Mutating a nanobody against the flagellar chaperone FliS

The binder covered a largely helical surface near the N terminus of FliS, a flagellar secretion chaperone from Candidatus Brocadiales, where nonpolar side chains lay beside charged ones. Every structure and every change in binding described here came from computation, and none from experiment.

Target sequence: MKPQKPDSYRKTQIETANPATLIIMLFDRAIALLDKAKKEIQEKDYEQKGYSLTKANEIIAELASSLDMEKGGEIATSLKRLYGFVIQQILDADMNLNTNAIDNAKKVVSELRESWASIKDNPDAVPQNSDNTTSNVDLSG

Starting nanobody (VHH) sequence: EVQLVESGGGLVQAGGSLRLSCVASGIDLEYQLLAWYRQPPGNERDWVATIYREYIFYADSVKGRFTVSRDNAKNTLYLQMNSLEPEDTATYYCWDDDNEIWGQGTLVTVSS

Backbone model:
Amino acid sequence: MKPQKPDSYRKTQIETANPATLIIMLFDRAIALLDKAKKEIQEKDYEQKGYSLTKANEIIAELASSLDMEKGGEIATSLKRLYGFVIQQILDADMNLNTNAIDNAKKVVSELRESWASIKDNPDAVPQNSDNTTSNVDLSG
Amino acid sequence: EVQLVESGGGLVQAGGSLRLSCVASGIDLEYQLLAWYRQPPGNERDWVATIYREYIFYADSVKGRFTVSRDNAKNTLYLQMNSLEPEDTATYYCWDDDNEIWGQGTLVTVSS
Repeated sequence: MKPQKPDSYRKTQIETANPATLIIMLFDRAIALLDKAKKEIQEKDYEQKGYSLTKANEIIAELASSLDMEKGGEIATSLKRLYGFVIQQILDADMNLNTNAIDNAKKVVSELRESWASIKDNPDAVPQNSDNTTSNVDLSG
Repeated sequence: EVQLVESGGGLVQAGGSLRLSCVASGIDLEYQLLAWYRQPPGNERDWVATIYREYIFYADSVKGRFTVSRDNAKNTLYLQMNSLEPEDTATYYCWDDDNEIWGQGTLVTVSS
């Protein structure tokens, strides 16, 4: 009998690590899973495609749940909307084998990833999820 | 089939060192999100460290004492544990997040 997967390890990692670097890693992983799912659709490996998209969706949902809506104001609200869009696109891709939805999700995640990478490279930049004032996020879809 | 097999556990005196190994088969470790967890006797499984590509993260309780590394040629994940304390006593597990599998675990006992 296998032990269950760790339910809260991602939340613990988000809370205890360098937030910018961890968030960038989670975006990179989501992008890799989206690319994997697109390939699995092409190979007709629908069971693995479902696993890949579910894991990508879990990453985005955990990022959404970690937003500090009290301190983050309009930026946290905008990020929550962007994460919601990504979650909807992943669900559409999974249900309808819609690779355009994967491309849409990937575009948004990639732009967010680059915005966080820009903040990490400029240590004078304002912090991210709990007091987000970055102007580098491209919100065009 | 994907399998993870840990080894290297044992009995060690406080202040000592051990290196744990997790050998994978059926996957290429380079592209996986991998983690070490530990389960102290009678307790829940606790996160220790994560490695994904160039990203490495540690729990606060082990920072500066433990080092995770990966040897892609040997398809092996390592945990170097230094300055061991009795509270490090646990069964240590590796976890492949992409395939959602655990290894069997290896017991580390740190005596005072």

Residues are numbered sequentially along each chain, not by an antibody scheme. In the starting model, the binder's CDR2 lay over FliS T21, L22, M25 and D28, while CDR3 reached FliS K5, P6, R29 and K55. All mutations were in the binder, and each variant was compared with the parent sequence, meaning the best design up to that point.

1. Y52→D in CDR2, with W95→F and D98→E in CDR3, had a strongly negative predicted effect. D52 formed a salt bridge with FliS R29 but gave up the tyrosine's contacts with FliS M25 and D28, and F95 kept FliS P6 while losing K5. In a shifted pose, E98 left FliS R29 to pair with K36. The new ion pairs apparently did not repay the lost packing.

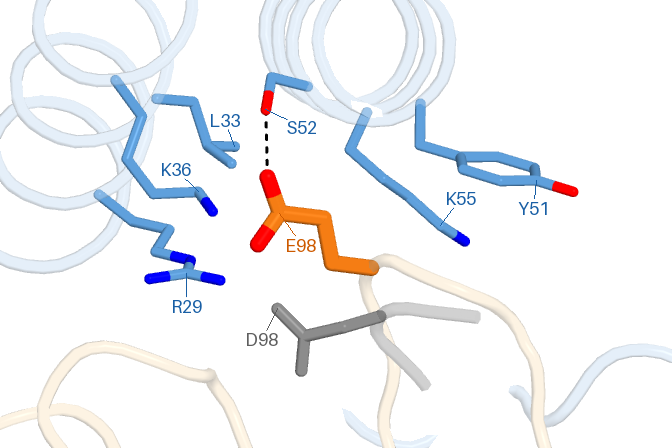
D98→E near FliS R29, K36 and S52, with the old side chain gray, the new one orange and target residues blue. The close-ups each come from a single predicted structure, whose polar contacts are dashed; the text follows the consensus of the predictions, so the two can differ.

2. For L33→I in CDR1 and W95→Y, the predicted effect was strongly negative. Binder L33 had rested against FliS R29, and W95 against FliS K5 and P6. The variant could not be placed reliably, so it is unclear whether the altered branching or the smaller ring mattered more.

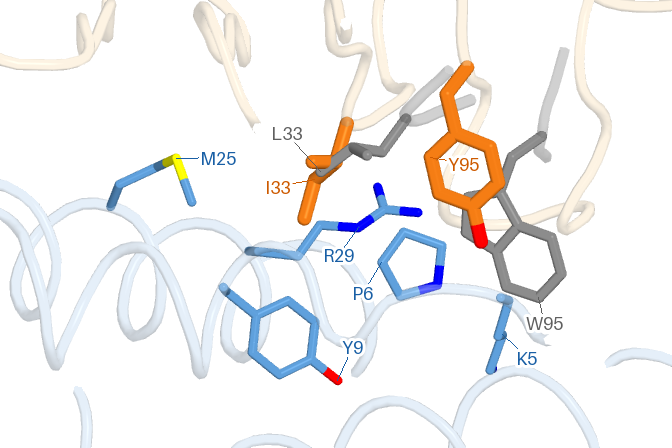
L33→I and W95→Y with FliS K5, P6 and R29.

3. T50→N and Y55→K, both in CDR2, gave a strongly negative prediction and no dependable binding mode. T50 had made no steady contact, whereas Y55 had covered FliS T21, I24 and M25 and hydrogen-bonded to D28. A charged lysine may have been a poor match for that mostly nonpolar patch.

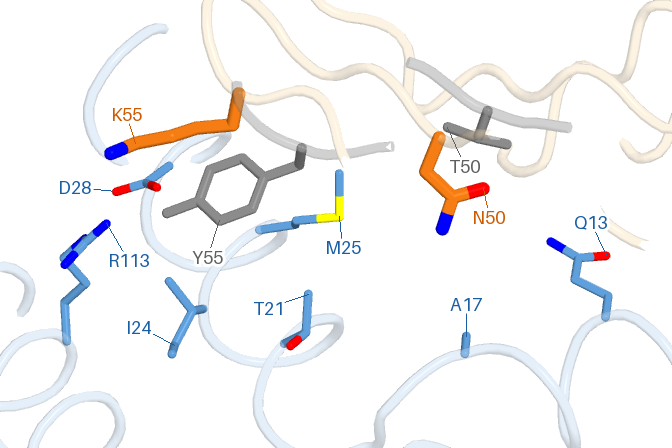
Y55→K and T50→N with FliS T21, I24, M25 and D28.

4. Y52→F with F57→V in CDR2 had a negative predicted effect. Both new side chains kept their neighbors: FliS M25, D28 and R29 for F52, and FliS T21, L22 and M25 for V57. Binder W47 and Y58 gained contacts around FliS T16 and A17, but binder R53 lost its salt bridge to FliS D28. These exchanges did not clearly explain the decline.

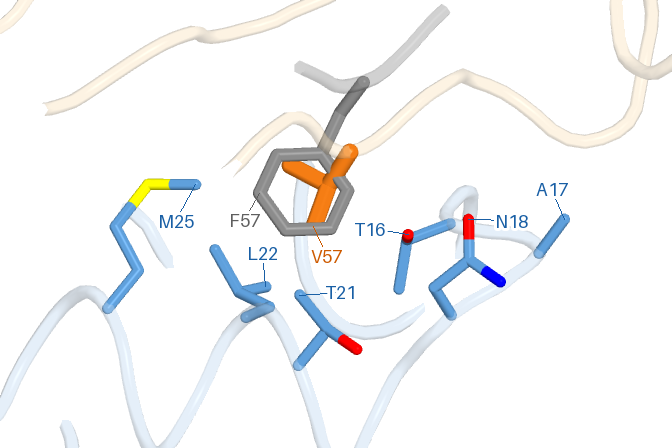
F57→V with FliS T21, L22 and M25.

5. The predicted effect of D98→N and I101→D in CDR3 was strongly negative, and the complex became uncertain. Asparagine could not reproduce the salt bridge from D98 to FliS R29, a plausible cost. I101 had no steady partner, although a new charge there could have disturbed the loop.

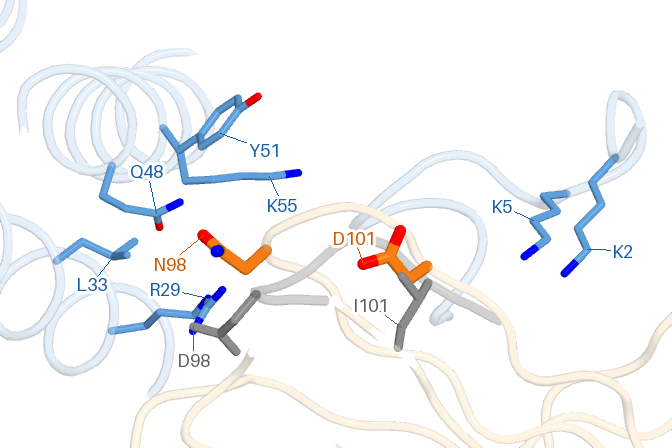
D98→N and I101→D with FliS K5, R29 and K55.

6. Y55→F and D97→E proved strongly negative in the prediction, leaving no trustworthy pose. The first removed the hydroxyl that had bonded to FliS D28. The second lengthened a CDR3 side chain that had hydrogen-bonded to FliS Y9 and paired with R29 and K55. Such a network may depend on reach as well as charge.

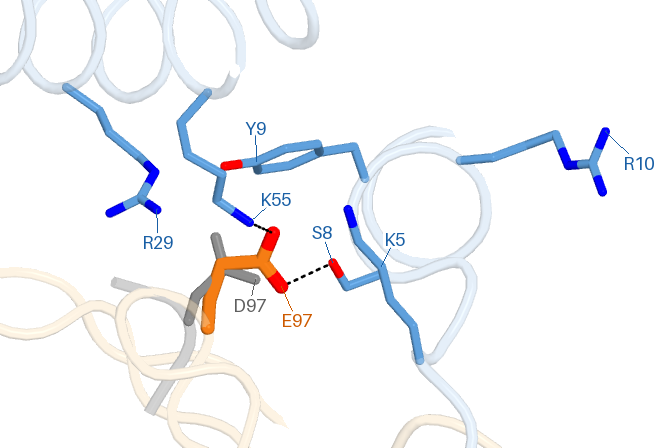
D97→E with FliS Y9, R29 and K55.

7. With F57→K and D98→E, the predicted effect was strongly negative and the docking unresolved. Lysine brought a charge to where F57 had met FliS T21, L22 and M25, which offered no countercharge. Glutamate may also have been too long to pair well with FliS R29, as variant 1 had hinted.

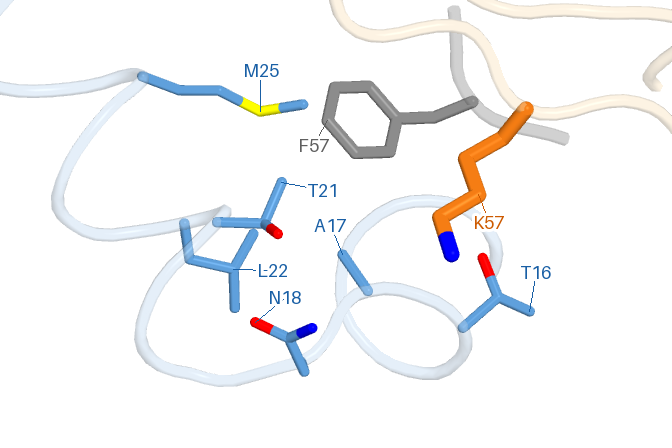
F57→K with FliS T21, L22 and M25.

8. R53→D in CDR2 and D98→Y produced a strongly negative predicted effect. Each removed a charge that had formed a salt bridge, R53 with FliS D28 and D98 with FliS R29. D53 might also have been repelled by FliS D28, but no reliable complex emerged to check this.

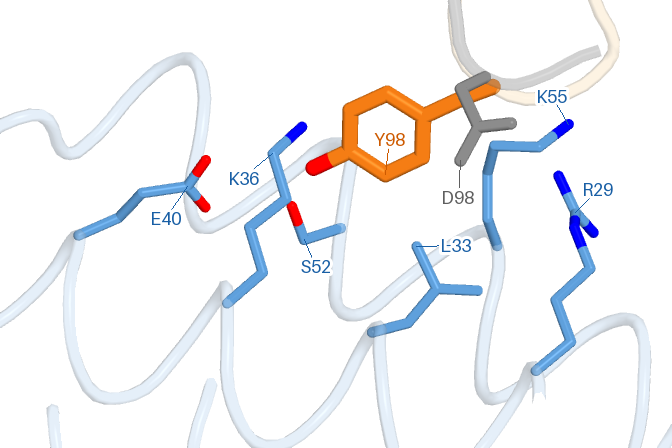
D98→Y, overlaid on the parent's pose, with FliS R29, K36 and K55.

9. Y52→F, Y55→F and F57→M together were strongly negative in the model, with no settled orientation. All three side chains remained suitable in principle for the surface around FliS M25. Losing the hydrogen bond from Y55 to FliS D28, as in variant 6, may have hurt in this pose.

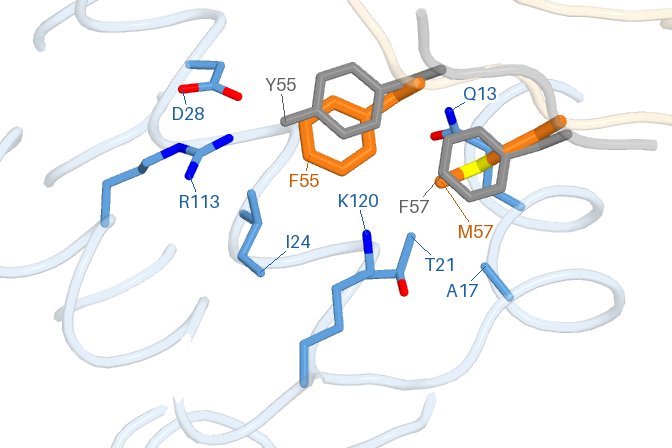
F57→M and Y55→F with FliS T21, I24 and D28.

10. The prediction for L33→F, Y52→A and R53→I was strongly negative, and no credible pose remained. Alanine removed the ring that had spanned FliS M25, D28 and R29, and isoleucine could not pair with FliS D28. Any benefit from a larger residue beside FliS R29 at binder position 33 would have been hidden.

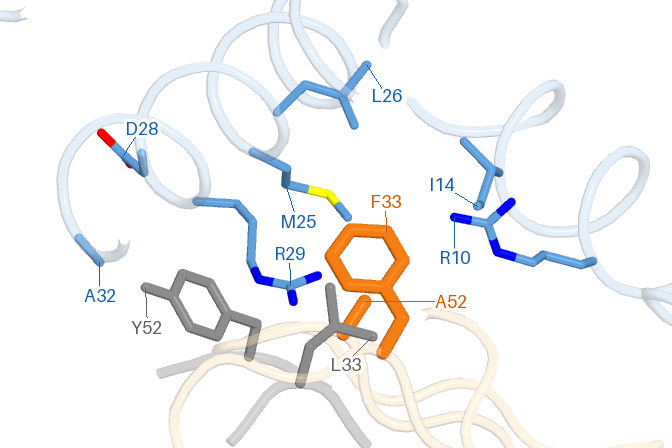
L33→F and Y52→A with FliS M25, D28 and R29.

11. L29→I and L33→D in CDR1 had a positive predicted effect. Binder position 29 made no steady contact before or after. D33 stayed against FliS R29 and added salt bridges to it and to FliS R10, probably outweighing the hydrogen bond lost between binder D97 and FliS Y9. The acid was the likelier contributor, though it was not tested alone. This variant became the parent sequence.

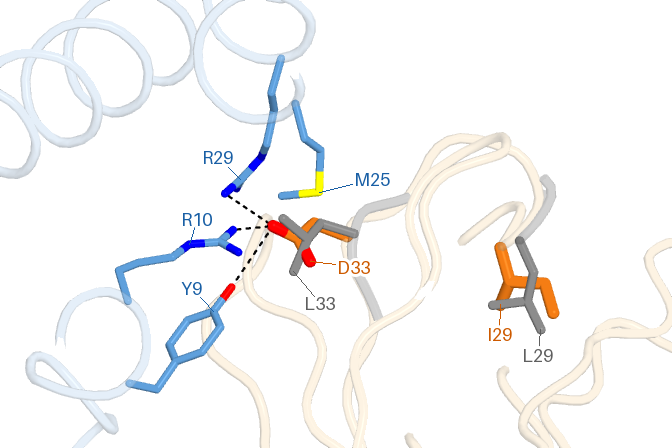
L33→D and L29→I with FliS Y9, R10 and R29.

12. For R53→N with Y55→P, the predicted effect was strongly negative and the placement doubtful. R53 by now only grazed FliS D28, but Y55 had still hydrogen-bonded to it and covered FliS T21 and M25. Proline could not supply that bond and may have strained the CDR2 backbone.

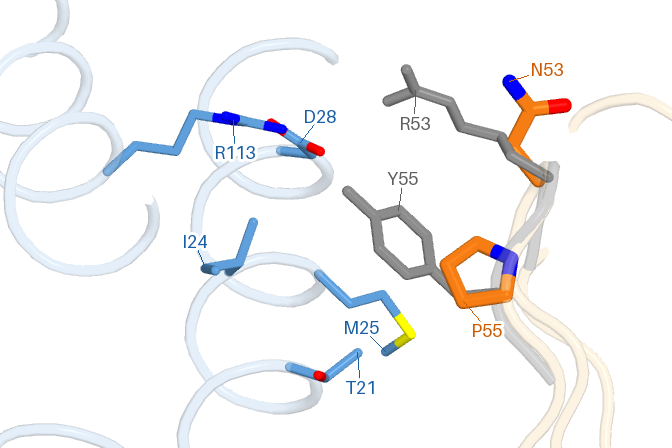
Y55→P and R53→N, overlaid on the parent's pose, with FliS T21, M25 and D28.

13. Q32→D and D33→W in CDR1, with Y52→F, gave a negative predicted effect. W33 exchanged the salt bridges for broad contact with FliS S8, Y9, I14, M25 and R29, while F52 added contact with FliS D28. Position 32 had no steady partner either way. Binder Y37 lost FliS Y9 and binder F57 lost FliS T21, so the indole may have been accommodated at the expense of packing elsewhere.

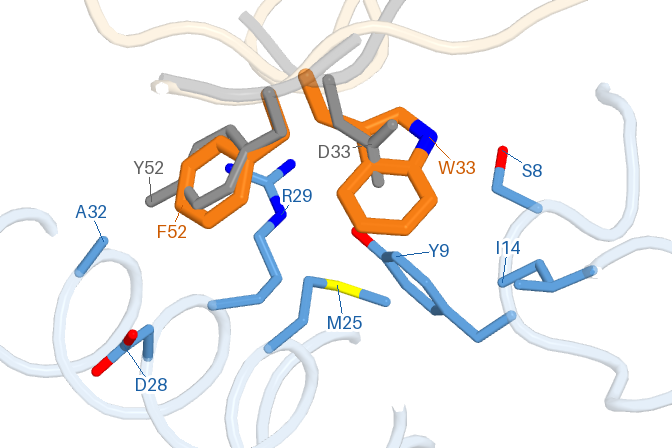
D33→W and Y52→F with FliS Y9, I14, M25 and R29.

14. T50→N, Y55→N and F57→Q were strongly negative in the prediction, which yielded no convincing complex. In this parent, T50 had hydrogen-bonded to FliS Q13. The other mutations replaced aromatic rings with polar amides over FliS T21, L22 and M25, probably leaving that patch poorly covered.

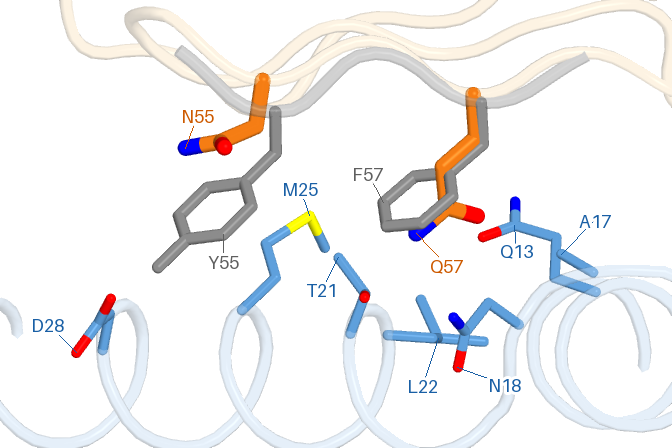
F57→Q and Y55→N, overlaid on the parent's pose, with FliS T21, L22 and M25.

15. The predicted effect of Y52→F, Y55→K and F57→V was strongly negative, and the pose could not be defined. The changes at 52 and 57 had preserved their contacts in variant 4, albeit in another background. Suspicion therefore fell on lysine, which, as in variant 3, replaced a ring lying against FliS T21 and M25.

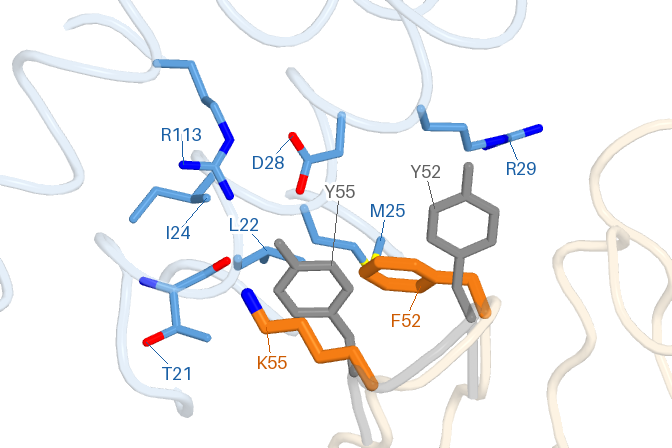
Y55→K and Y52→F with FliS T21, M25, D28 and R29.

16. D33→W, Y52→F and F57→V gave a positive predicted effect. The pose shifted, and W33 traded the aspartate's salt bridges for a largely nonpolar site formed by FliS L22, M25, L26 and R29. F52 lay against FliS D28 and R29, V57 added FliS N18 to its neighbors, and framework W47 gained FliS T12, E15 and T16. Binder E54 and E100 also moved away from like charges on FliS. Unlike variant 13, this one had V57 and kept Q32, so the smaller valine may have let the tryptophan settle differently. All three mutations were carried forward.

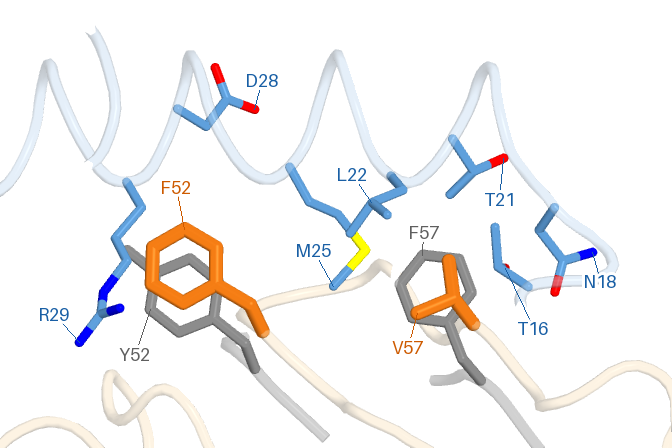
F57→V and Y52→F with FliS N18, L22, M25, D28 and R29.

17. For R53→Q and Y55→G, the predicted effect was positive. Q53, like the arginine, only brushed FliS D28 and A32. In the shifted parent, Y55 had hydrogen-bonded to FliS R113 instead of D28 and covered FliS T21, I24 and M25, whereas glycine merely skimmed M25. Binder Y58 also lost a backbone hydrogen bond to FliS N18. The contacts did not explain the gain, though glycine may have relaxed the loop. Both mutations were kept.

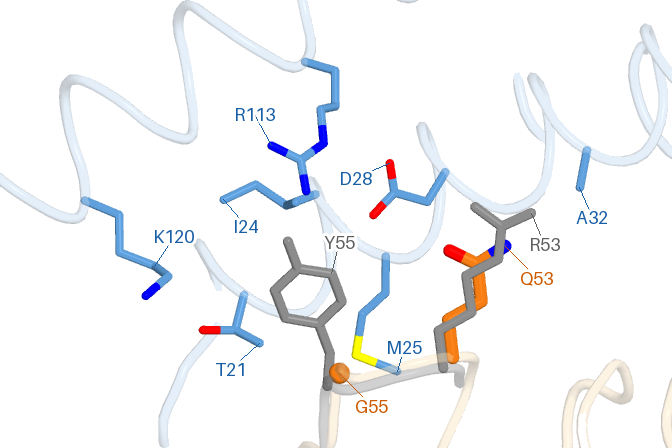
Y55→G and R53→Q with FliS M25, D28, A32 and R113.

Variant 17 was the best design overall, with a confidently modelled interface and predicted binding far better than the start. It carried L29→I, L33→W, Y52→F, R53→Q, Y55→G and F57→V.

Final sequence: EVQLVESGGGLVQAGGSLRLSCVASGIDIEYQWLAWYRQPPGNERDWVATIFQEGIVYADSVKGRFTVSRDNAKNTLYLQMNSLEPEDTATYYCWDDDNEIWGQGTLVTVSS

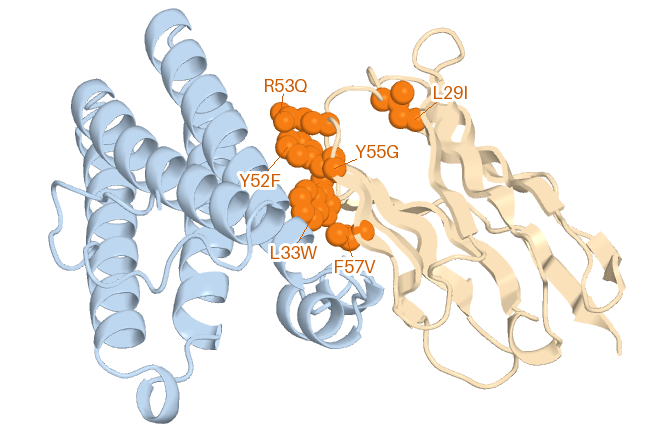
The final complex, with FliS pale blue, the binder pale orange and side chains that differ from the start as orange spheres.

The predictions favored a nonpolar center: binder W33 against FliS Y9, L22, M25, L26 and R29, F52 beside FliS D28 and R29, and compact V57 over FliS T21, L22 and M25. These helped as a set, since partial combinations had fared worse. Around them, binder W47 and the backbone of Y58 and D60 held FliS E15 to A17, while Y37, W95 and W102 gathered around FliS P6.

The predictions also favored an acidic CDR3, with D97, D98 and E100 meeting the basic group of FliS K5, R29 and K55. They argued against lengthening or neutralizing those aspartates, shrinking W95, removing the ring at 52, or placing lysine at 55 or lysine or glutamine at 57, although each of these changes came with others. Position 55 appeared to depend on context: every variant that replaced its tyrosine before the pose changed in variant 16 fared much worse, while glycine, together with Q53, was favored afterward.